Biochemist: How does a nanobody cover the greasy side chains of a largely helical surface while leaving its polar groups with partners? That is the problem posed by this HigA family antitoxin from Enterobacteriaceae.

The target sequence is: MTQTDLATHTGWTRKHVIQLCRARVPVTVDSAFILAAATRTDPEYWLGLQSAVDLWDAEYDEALRSRLGQVRPLAA

The starting nanobody, numbered sequentially, is: QVQLVESGGGLVQPGGSLRLSCAASGSSSHRVLYGWYRQAPGKQRELVAHILGDSVINYADSVKGRFTISRDNAKNTVYLQMNSLKPEDTAVYYCNEQRLTSVLSVLFGPDDDQSWGQGTQVTVSS

Co-folded model of the target and the binder:
């Protein structure tokens, strides 16, 4: 399967497919449903993968780490 | 890439069951996607199942309801329980890992030469 094939089956532009493949834009809920329909999978699968990527990126985000140092847990 | 070791293949009759195991040589992260793939003679390697963590799971249509992928993080091992086996399931089965840099990278699969193991033969015949 090529990026052009994916664009054809989803109705996305080649530019949008390239942006998704390069992680320039996230897989949104709408995109997850479109991907699920094109691949005969569930939208939850695609959103789960996007969540994993986002958590990976957040682990290496120094601004977020600094901000989290200021957060206090809620009282039990 | 981690060197992966597959085991558990064999000869079974139609309707039978097998459990495949995949042991990685290093620690795995919750952000590493594990997959089982298979290749029949003269055919391209195809995806059977993916697992990320212990809950983000996908199956090929041809195996849904018959195969179950699971992961034991303490043993760094991924399993494929294969039930109701059919002759069409005959293939060499491979385990692979893929670090997710892009969600859509799962559609294009791992490179041919990188983290593929030797595979384990599954033969389903009368």
């Amino acid at each position: 399967m090529t990026q052009t094939d994916l664009a054809t089956h989803t109705g996305w532009t080649r530019k949008h497919v390239i942006q998704l493949c390069r992680a320039r834009v996230p897989v949104t809920v709408d995109s997850a449903f479109i991907l699920a329909a094109a691949t005969r999978t569930d939208p939850e699968y695609w959103l789960g993968l996007q969540s994993a990527v986002d958590l990976w990126d957040a682990e290496y985000d120094e601004a977020l780490r600094s901000r989290l140092g200021q957060v206090r847990p809620l009282a039990a | 890439q981690v060197q992966l070791v597959e085991s558990g293949g064999g000869l079974v009759q139609p309707g039978g069951s097998l459990r495949l195991s995949c042991a990685a040589s290093g620690s795995s992260s919750h952000r590493v996607l594990y997959g089982w793939y298979r290749q029949a003679p003269g055919k391209q390697r195809e995806l059977v199942a993916h697992i990320l963590g212990d809950s983000v799971i996908n199956y090929a249509d041809s195996v849904k309801g018959r195969f179950t992928i699971s992961r034991d993080n303490a043993k760094n091992t991924v399993y494929l329980q294969m039930n109701s086996l059919k002759p069409e399931d005959t293939a060499v089965y491979y385990c692979n890992e893929q670090r997710l840099t892009s969600v859509l990278s799962v559609l294009f699969g791992p490179d041919d030469d990188q983290s593929w193991g030797q595979g384990t033969q599954v033969t389903v015949s009368s």

Structural biologist: Every structure and change in binding here is computed, and none is measured. Each mutant of the nanobody is compared with the working design, the best so far.

Biochemist: Does the H30R, R31P, G53S, T101I mutant bind less well than the start?

Structural biologist: No, it is predicted to bind better, and becomes the working design. In CDR1, R30 reaches target W56, which histidine did not hold, while P31 keeps W56 and trades target L55 for A52. S53 and I101 make little or no contact. Better coverage of the tryptophan may help, but no mutation is isolated.

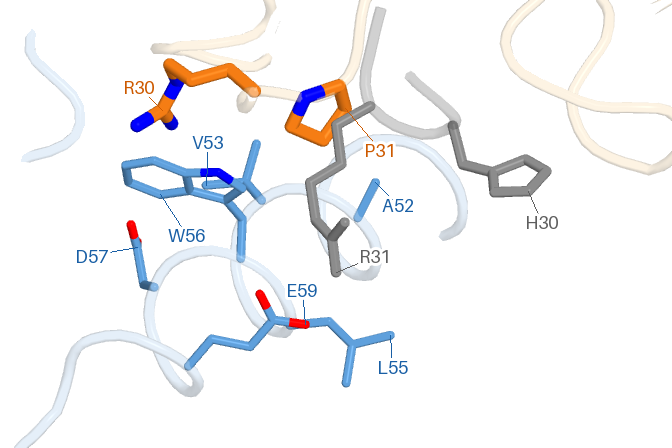
R31P and H30R near target A52, L55 and W56, with old side chains gray, new ones orange and target residues blue. These views use one predicted model apiece and draw its polar contacts as dashes; a bond that most other predictions lack is treated as absent in the text.

Biochemist: Do R30W, L100S, I101D and S102M strengthen binding?

Structural biologist: No, predicted binding weakens. W30 still meets target W56, and position 101 stays peripheral. In CDR3, however, S100 only grazes target L49 and V53, which leucine covered, and M102 loses serine's hydrogen bonds to the backbone of target L20 and C21.

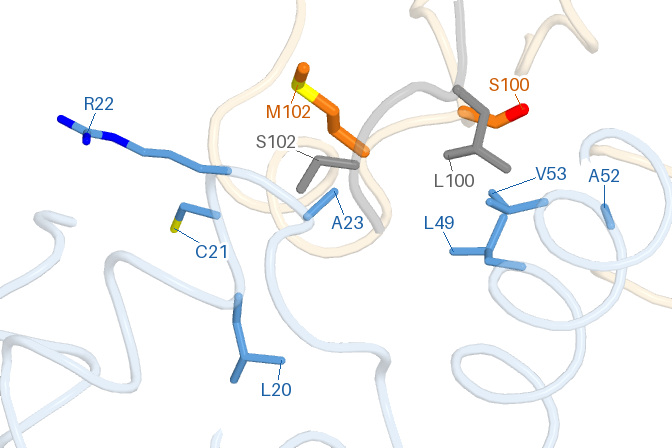
S102M and L100S near target L20, C21, L49 and V53.

Biochemist: Up, down or flat for S29F, P31F, I57M and V103S?

Structural biologist: Down, in the prediction. F31 touches more of the target, but F29 loses a backbone hydrogen bond to target W56. S103 gains a hydrogen bond to target Q50 while giving up V27 and W46, possibly a poor trade in a greasy spot.

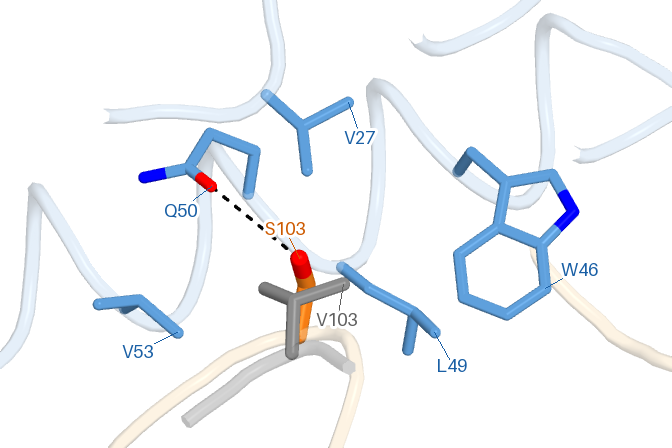
V103S among target V27, W46, L49 and Q50.

Biochemist: Is S28T alone predicted to bind more strongly?

Structural biologist: No, it appears comparable and is not kept. Neither side chain holds the target, and neighboring S29 loses its backbone hydrogen bond to target W56 at no evident cost.

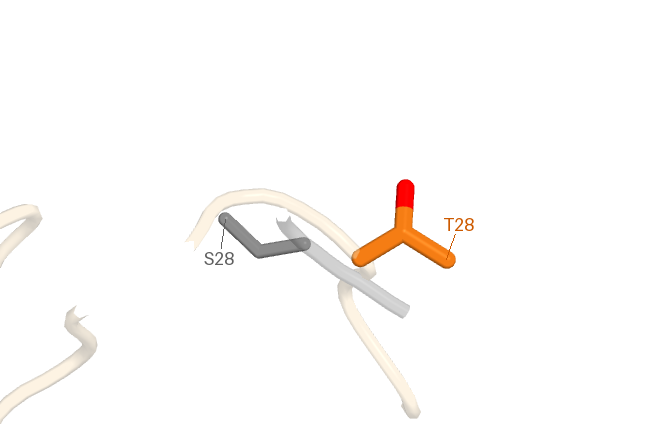
S28T, with no target residue close enough to draw.

Biochemist: Rank L52P, I57P, S102D and V103I against the working design.

Structural biologist: The working design is predicted to bind far more strongly. The mutant has no reliable placement, so its contacts cannot be read. Prolines might distort CDR2, and aspartate might be repelled by target backbone carbonyls.

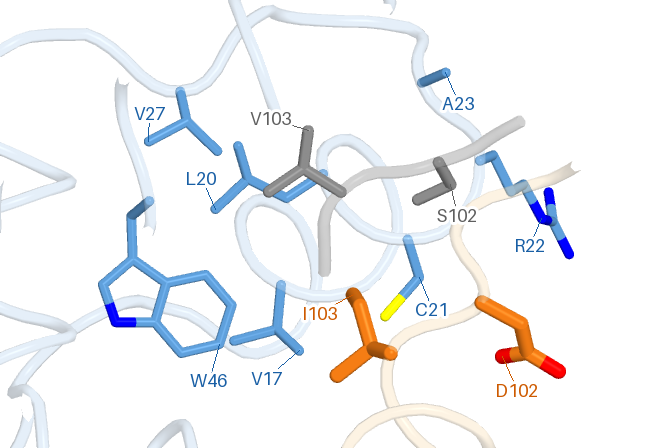
V103I and S102D laid onto the earlier design's pose, near target L20, C21, V27 and W46.

Biochemist: Would S29I, R30W, L33S and L100V tighten or loosen the grip?

Structural biologist: Loosen it greatly, by the prediction. The shorter V100 keeps target V53 but loses L49, as does the binder's V106. S33 drops a light touch on target Y45 and L49, I29 loses the backbone bond to W56, and W30 retains W56. Uncovering L49 may contribute.

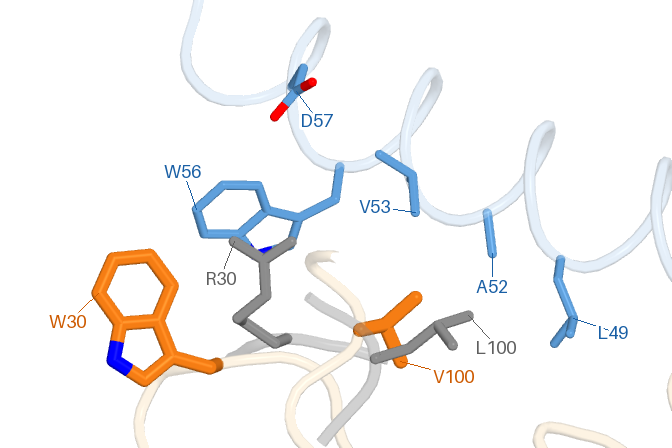
L100V and R30W near target L49, V53 and W56.

Biochemist: Does the S28T, V103P, S105I, V106P mutant bind less well?

Structural biologist: No, modelled binding is better, and all four mutations enter the working design. P103 keeps target V27, L49 and Q50, exchanging W46 for V53, while P106 retains W46 and L49. T28 only brushes target W56, and I105 has no steady partner. The prolines may stiffen CDR3 while still offering nonpolar surface, though neither is tested alone.

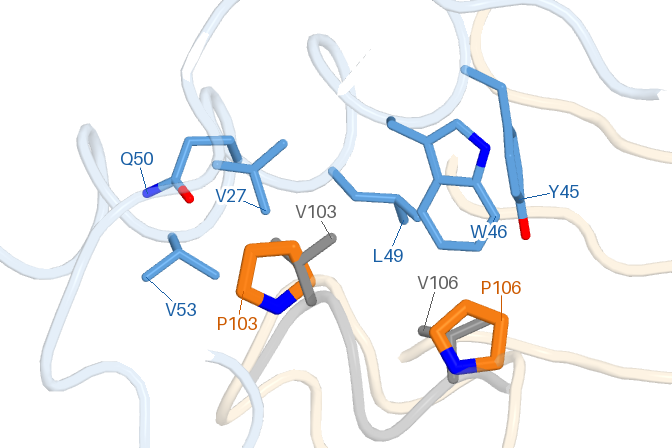
V103P and V106P near target V27, W46, L49 and V53.

Biochemist: Do S29E, P31L, L100W and S102P bring stronger binding?

Structural biologist: No, computed binding weakens sharply, and no dependable complex emerges. Proline removes the hydrogen-bond donors at 102, and tryptophan may crowd target L49 and V53, but both explanations are guesses.

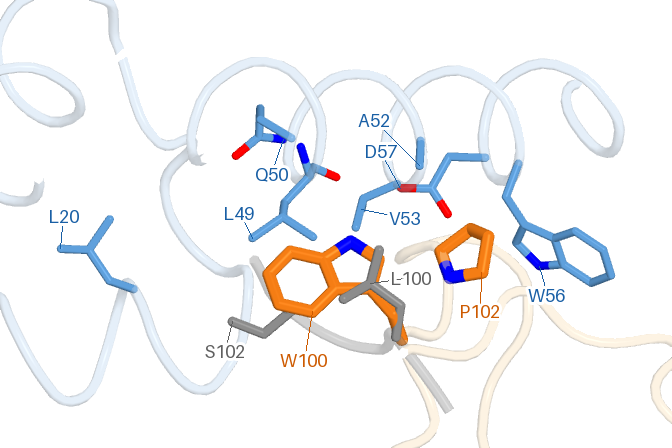
S102P and L100W laid onto the earlier design's pose, near target L20, L49 and V53.

Biochemist: Up, down or flat for G109P?

Structural biologist: Up, as predicted, so it joins the working design. Neither residue steadily touches the target, so contacts do not explain it. Replacing flexible glycine may help preorganize the adjacent binding stretch of CDR3.

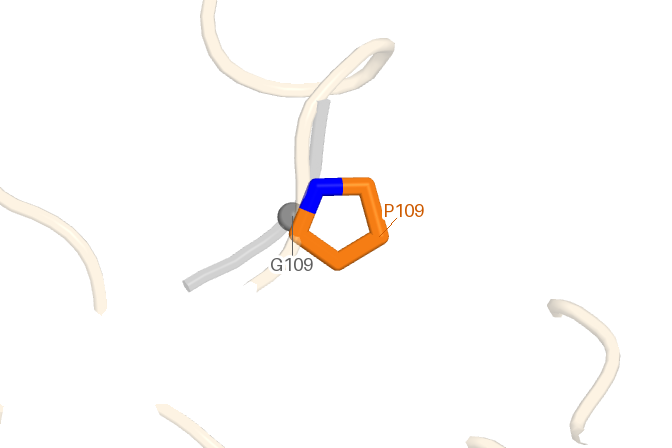
G109P, with no target residue close enough to draw.

Biochemist: Is P103Y predicted to bind more strongly?

Structural biologist: No, it appears to bind far more weakly. Tyrosine reaches target A23 but leaves L49, and the binder's S102 loses its hydrogen bond to target L20. The ring is probably too bulky for this seat.

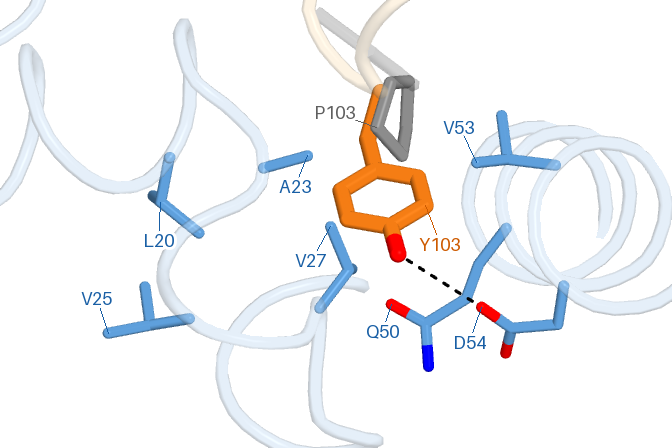
P103Y near target L20, A23, V27, Q50 and V53.

Biochemist: How does the R30T, P31V, S102P, L104S mutant rank?

Structural biologist: The working design looks far stronger in the prediction. T30 loses arginine's contact with target W56 and its salt bridge to D57, and V31 also leaves W56. P102 forfeits the hydrogen bonds, S104 no longer nestles against target L20 and C21, and the binder shifts position.

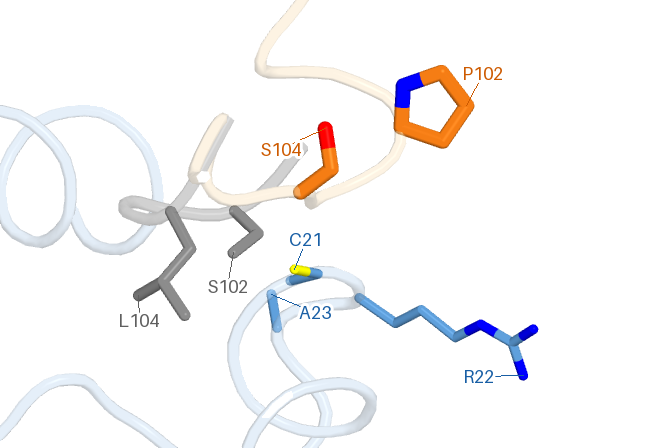
L104S and S102P near target C21, R22 and A23, with the old binder laid onto the new pose.

Biochemist: Would P103M tighten or loosen the grip?

Structural biologist: Loosen it greatly, in the model. Methionine gains target L35 and W46 and loses V53, so wider contact is no guarantee. Together with tyrosine, it suggests that this position needs compactness, proline's backbone constraint, or both.

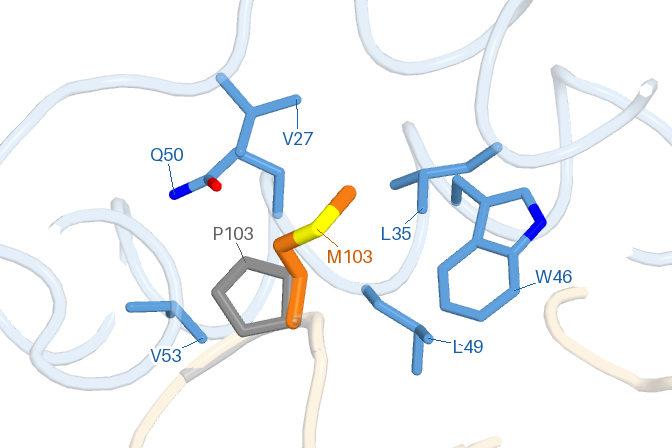
P103M among target V27, L35, W46, L49 and V53.

Biochemist: Does V32T bind less well?

Structural biologist: No, about as well by prediction, and the working design stands. The similarly shaped side chains both lack steady target contact.

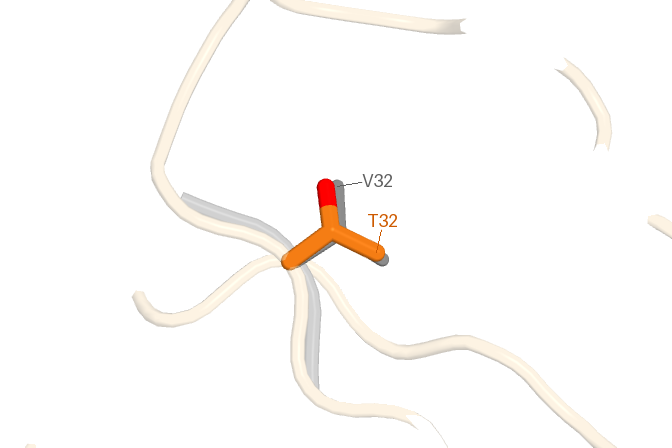
V32T, with no target residue close enough to draw.

Biochemist: Do R30D, L33F, H50L and N58L strengthen binding?

Structural biologist: No, predicted binding falls steeply. None of the new residues holds the target. In CDR2, L50 loses histidine's hydrogen bond to target Y45, and L58 leaves T41 and Y45. D30 gives up target W56 and replaces the salt-bridge partner of D57 with a like charge.

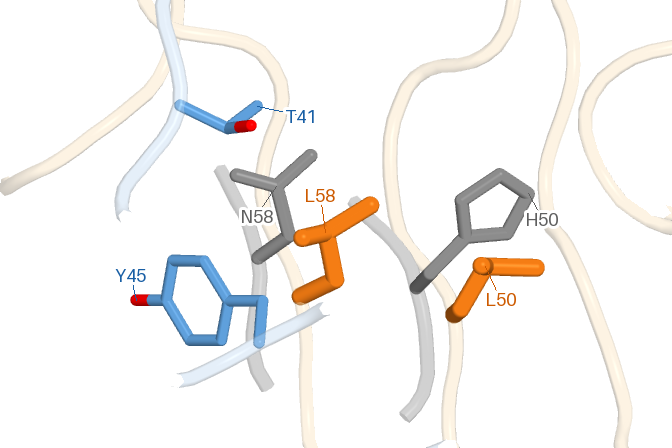
N58L and H50L near target T41 and Y45.

Biochemist: Up, down or flat for S29F, N58Y, P106L and L107T?

Structural biologist: Far down, as computed. Y58 keeps asparagine's partners, and position 29 had little contact to lose. L106 lets go of target Y45, W46 and L49, while T107 keeps W46 but loses M1 and L6. Exposing that hydrophobic patch is a plausible cause.

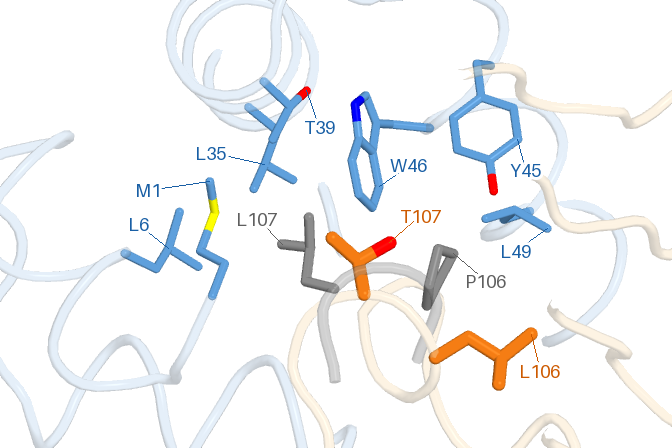
L107T and P106L near target M1, L6, Y45, W46 and L49.

Biochemist: Is L52D predicted to bind more strongly?

Structural biologist: No, it appears far weaker. Leucine rests against target L49, whereas aspartate only skims G48 and L49. The binder's V56 also loses L49, and P106 loses target Y45 and W46. A carboxylate probably pays to shed water here and gets nothing back.

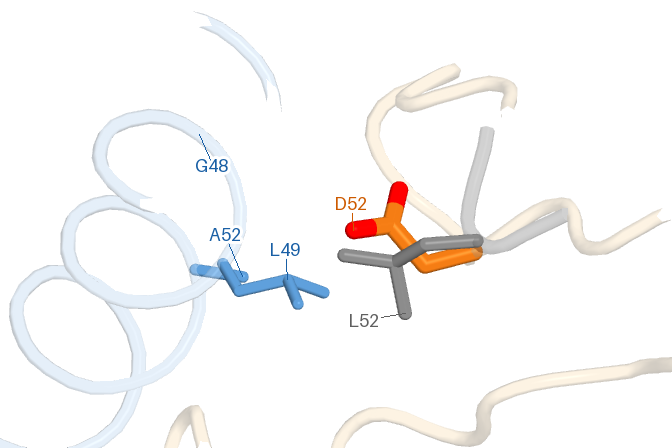
L52D near target G48, L49 and A52.

Biochemist: Which is stronger, S29T or the working design?

Structural biologist: Neither; the predictions look equivalent, so serine stays. Both residues just brush target W56, and the added methyl finds no new partner.

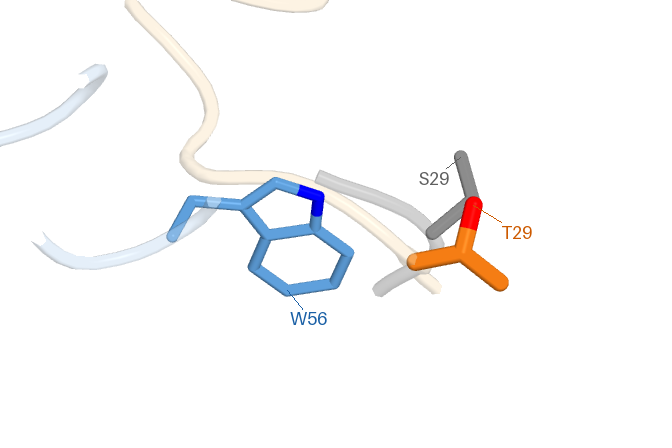
S29T beside target W56.

Biochemist: Would S29I, H50I, N58H and S102Y tighten or loosen the grip?

Structural biologist: Loosen it, the model suggests. I29 and H58 keep their predecessors' contacts, but I50 cannot hydrogen-bond to target Y45. Y102 leans on target C21 without serine's bonds to the backbone. Those polar losses may matter, although the binder's P106 also leaves target Y45 and W46.

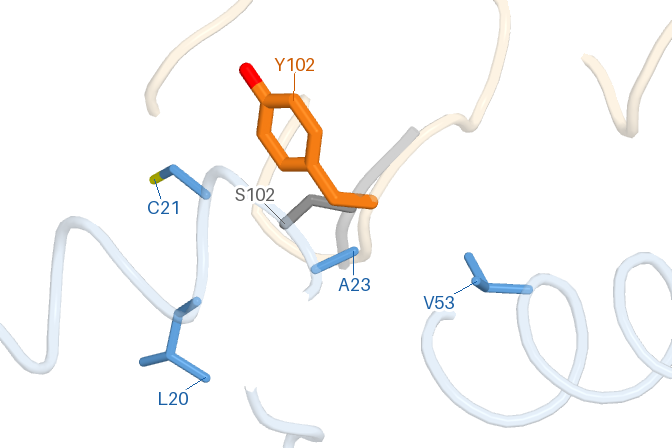
S102Y near target L20, C21 and A23.

Biochemist: Does the R30K, I57L, L104V, F108W mutant bind less well?

Structural biologist: Yes, less well in the prediction. K30, L57 and V104 preserve the old contacts, and W108 adds target L6 and a hydrogen bond to the M1 backbone. Yet the binder's S102 loses its bond to target C21, P103 loses V53 and P106 loses Y45. Even conservative mutations may unseat their neighbors.

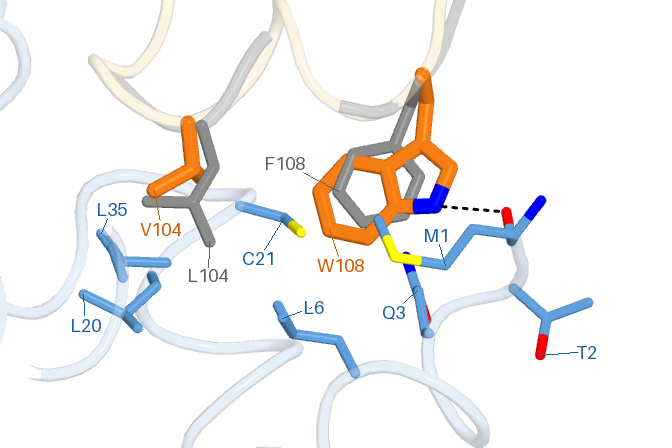
F108W and L104V near target M1, Q3, L6, L20 and C21.

Biochemist: Which design comes out best overall?

Structural biologist: The one carrying S28T, H30R, R31P, G53S, T101I, V103P, S105I, V106P and G109P. It is predicted to bind far better than the start, with a confidently modelled interface.

Its sequence is: QVQLVESGGGLVQPGGSLRLSCAASGSTSRPVLYGWYRQAPGKQRELVAHILSDSVINYADSVKGRFTISRDNAKNTVYLQMNSLKPEDTAVYYCNEQRLISPLIPLFPPDDDQSWGQGTQVTVSS

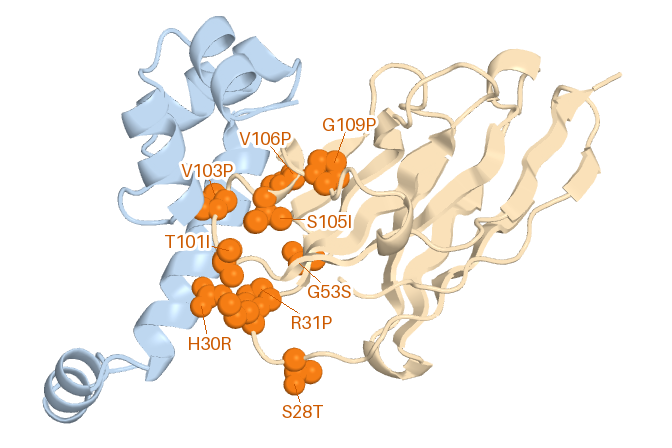
The whole final complex, with the target pale blue, the binder pale orange and side chains that differ from the start as orange spheres.

Biochemist: So what does this target want from a binder?

Structural biologist: The predictions favor close-fitting nonpolar cover around target W46 and L49, supplied by the binder's L52, V56, L100, P103, P106 and L107. L104 covers target L20 and C21, F108 meets the target's N-terminus, and proline at 109 helps without touching.

Polar partners complete the fit: a small hydrogen-bond donor at 102 for the backbone of target L20 and C21, H50 for target Y45 with N58 alongside, and framework D61 for target R40. R30 pairs with target D57 and shares target W56 with P31. Most of these preferences rest on contacts and combined mutations, so they are tentative.

Single mutations give the clearest predicted warnings: avoid aspartate at 52 and large side chains such as tyrosine or methionine at 103. Threonine at 28, 29 or 32 changes little alone. Overall, the predictions favor a compact, probably stiffened CDR3 over bigger side chains that merely touch more of the target.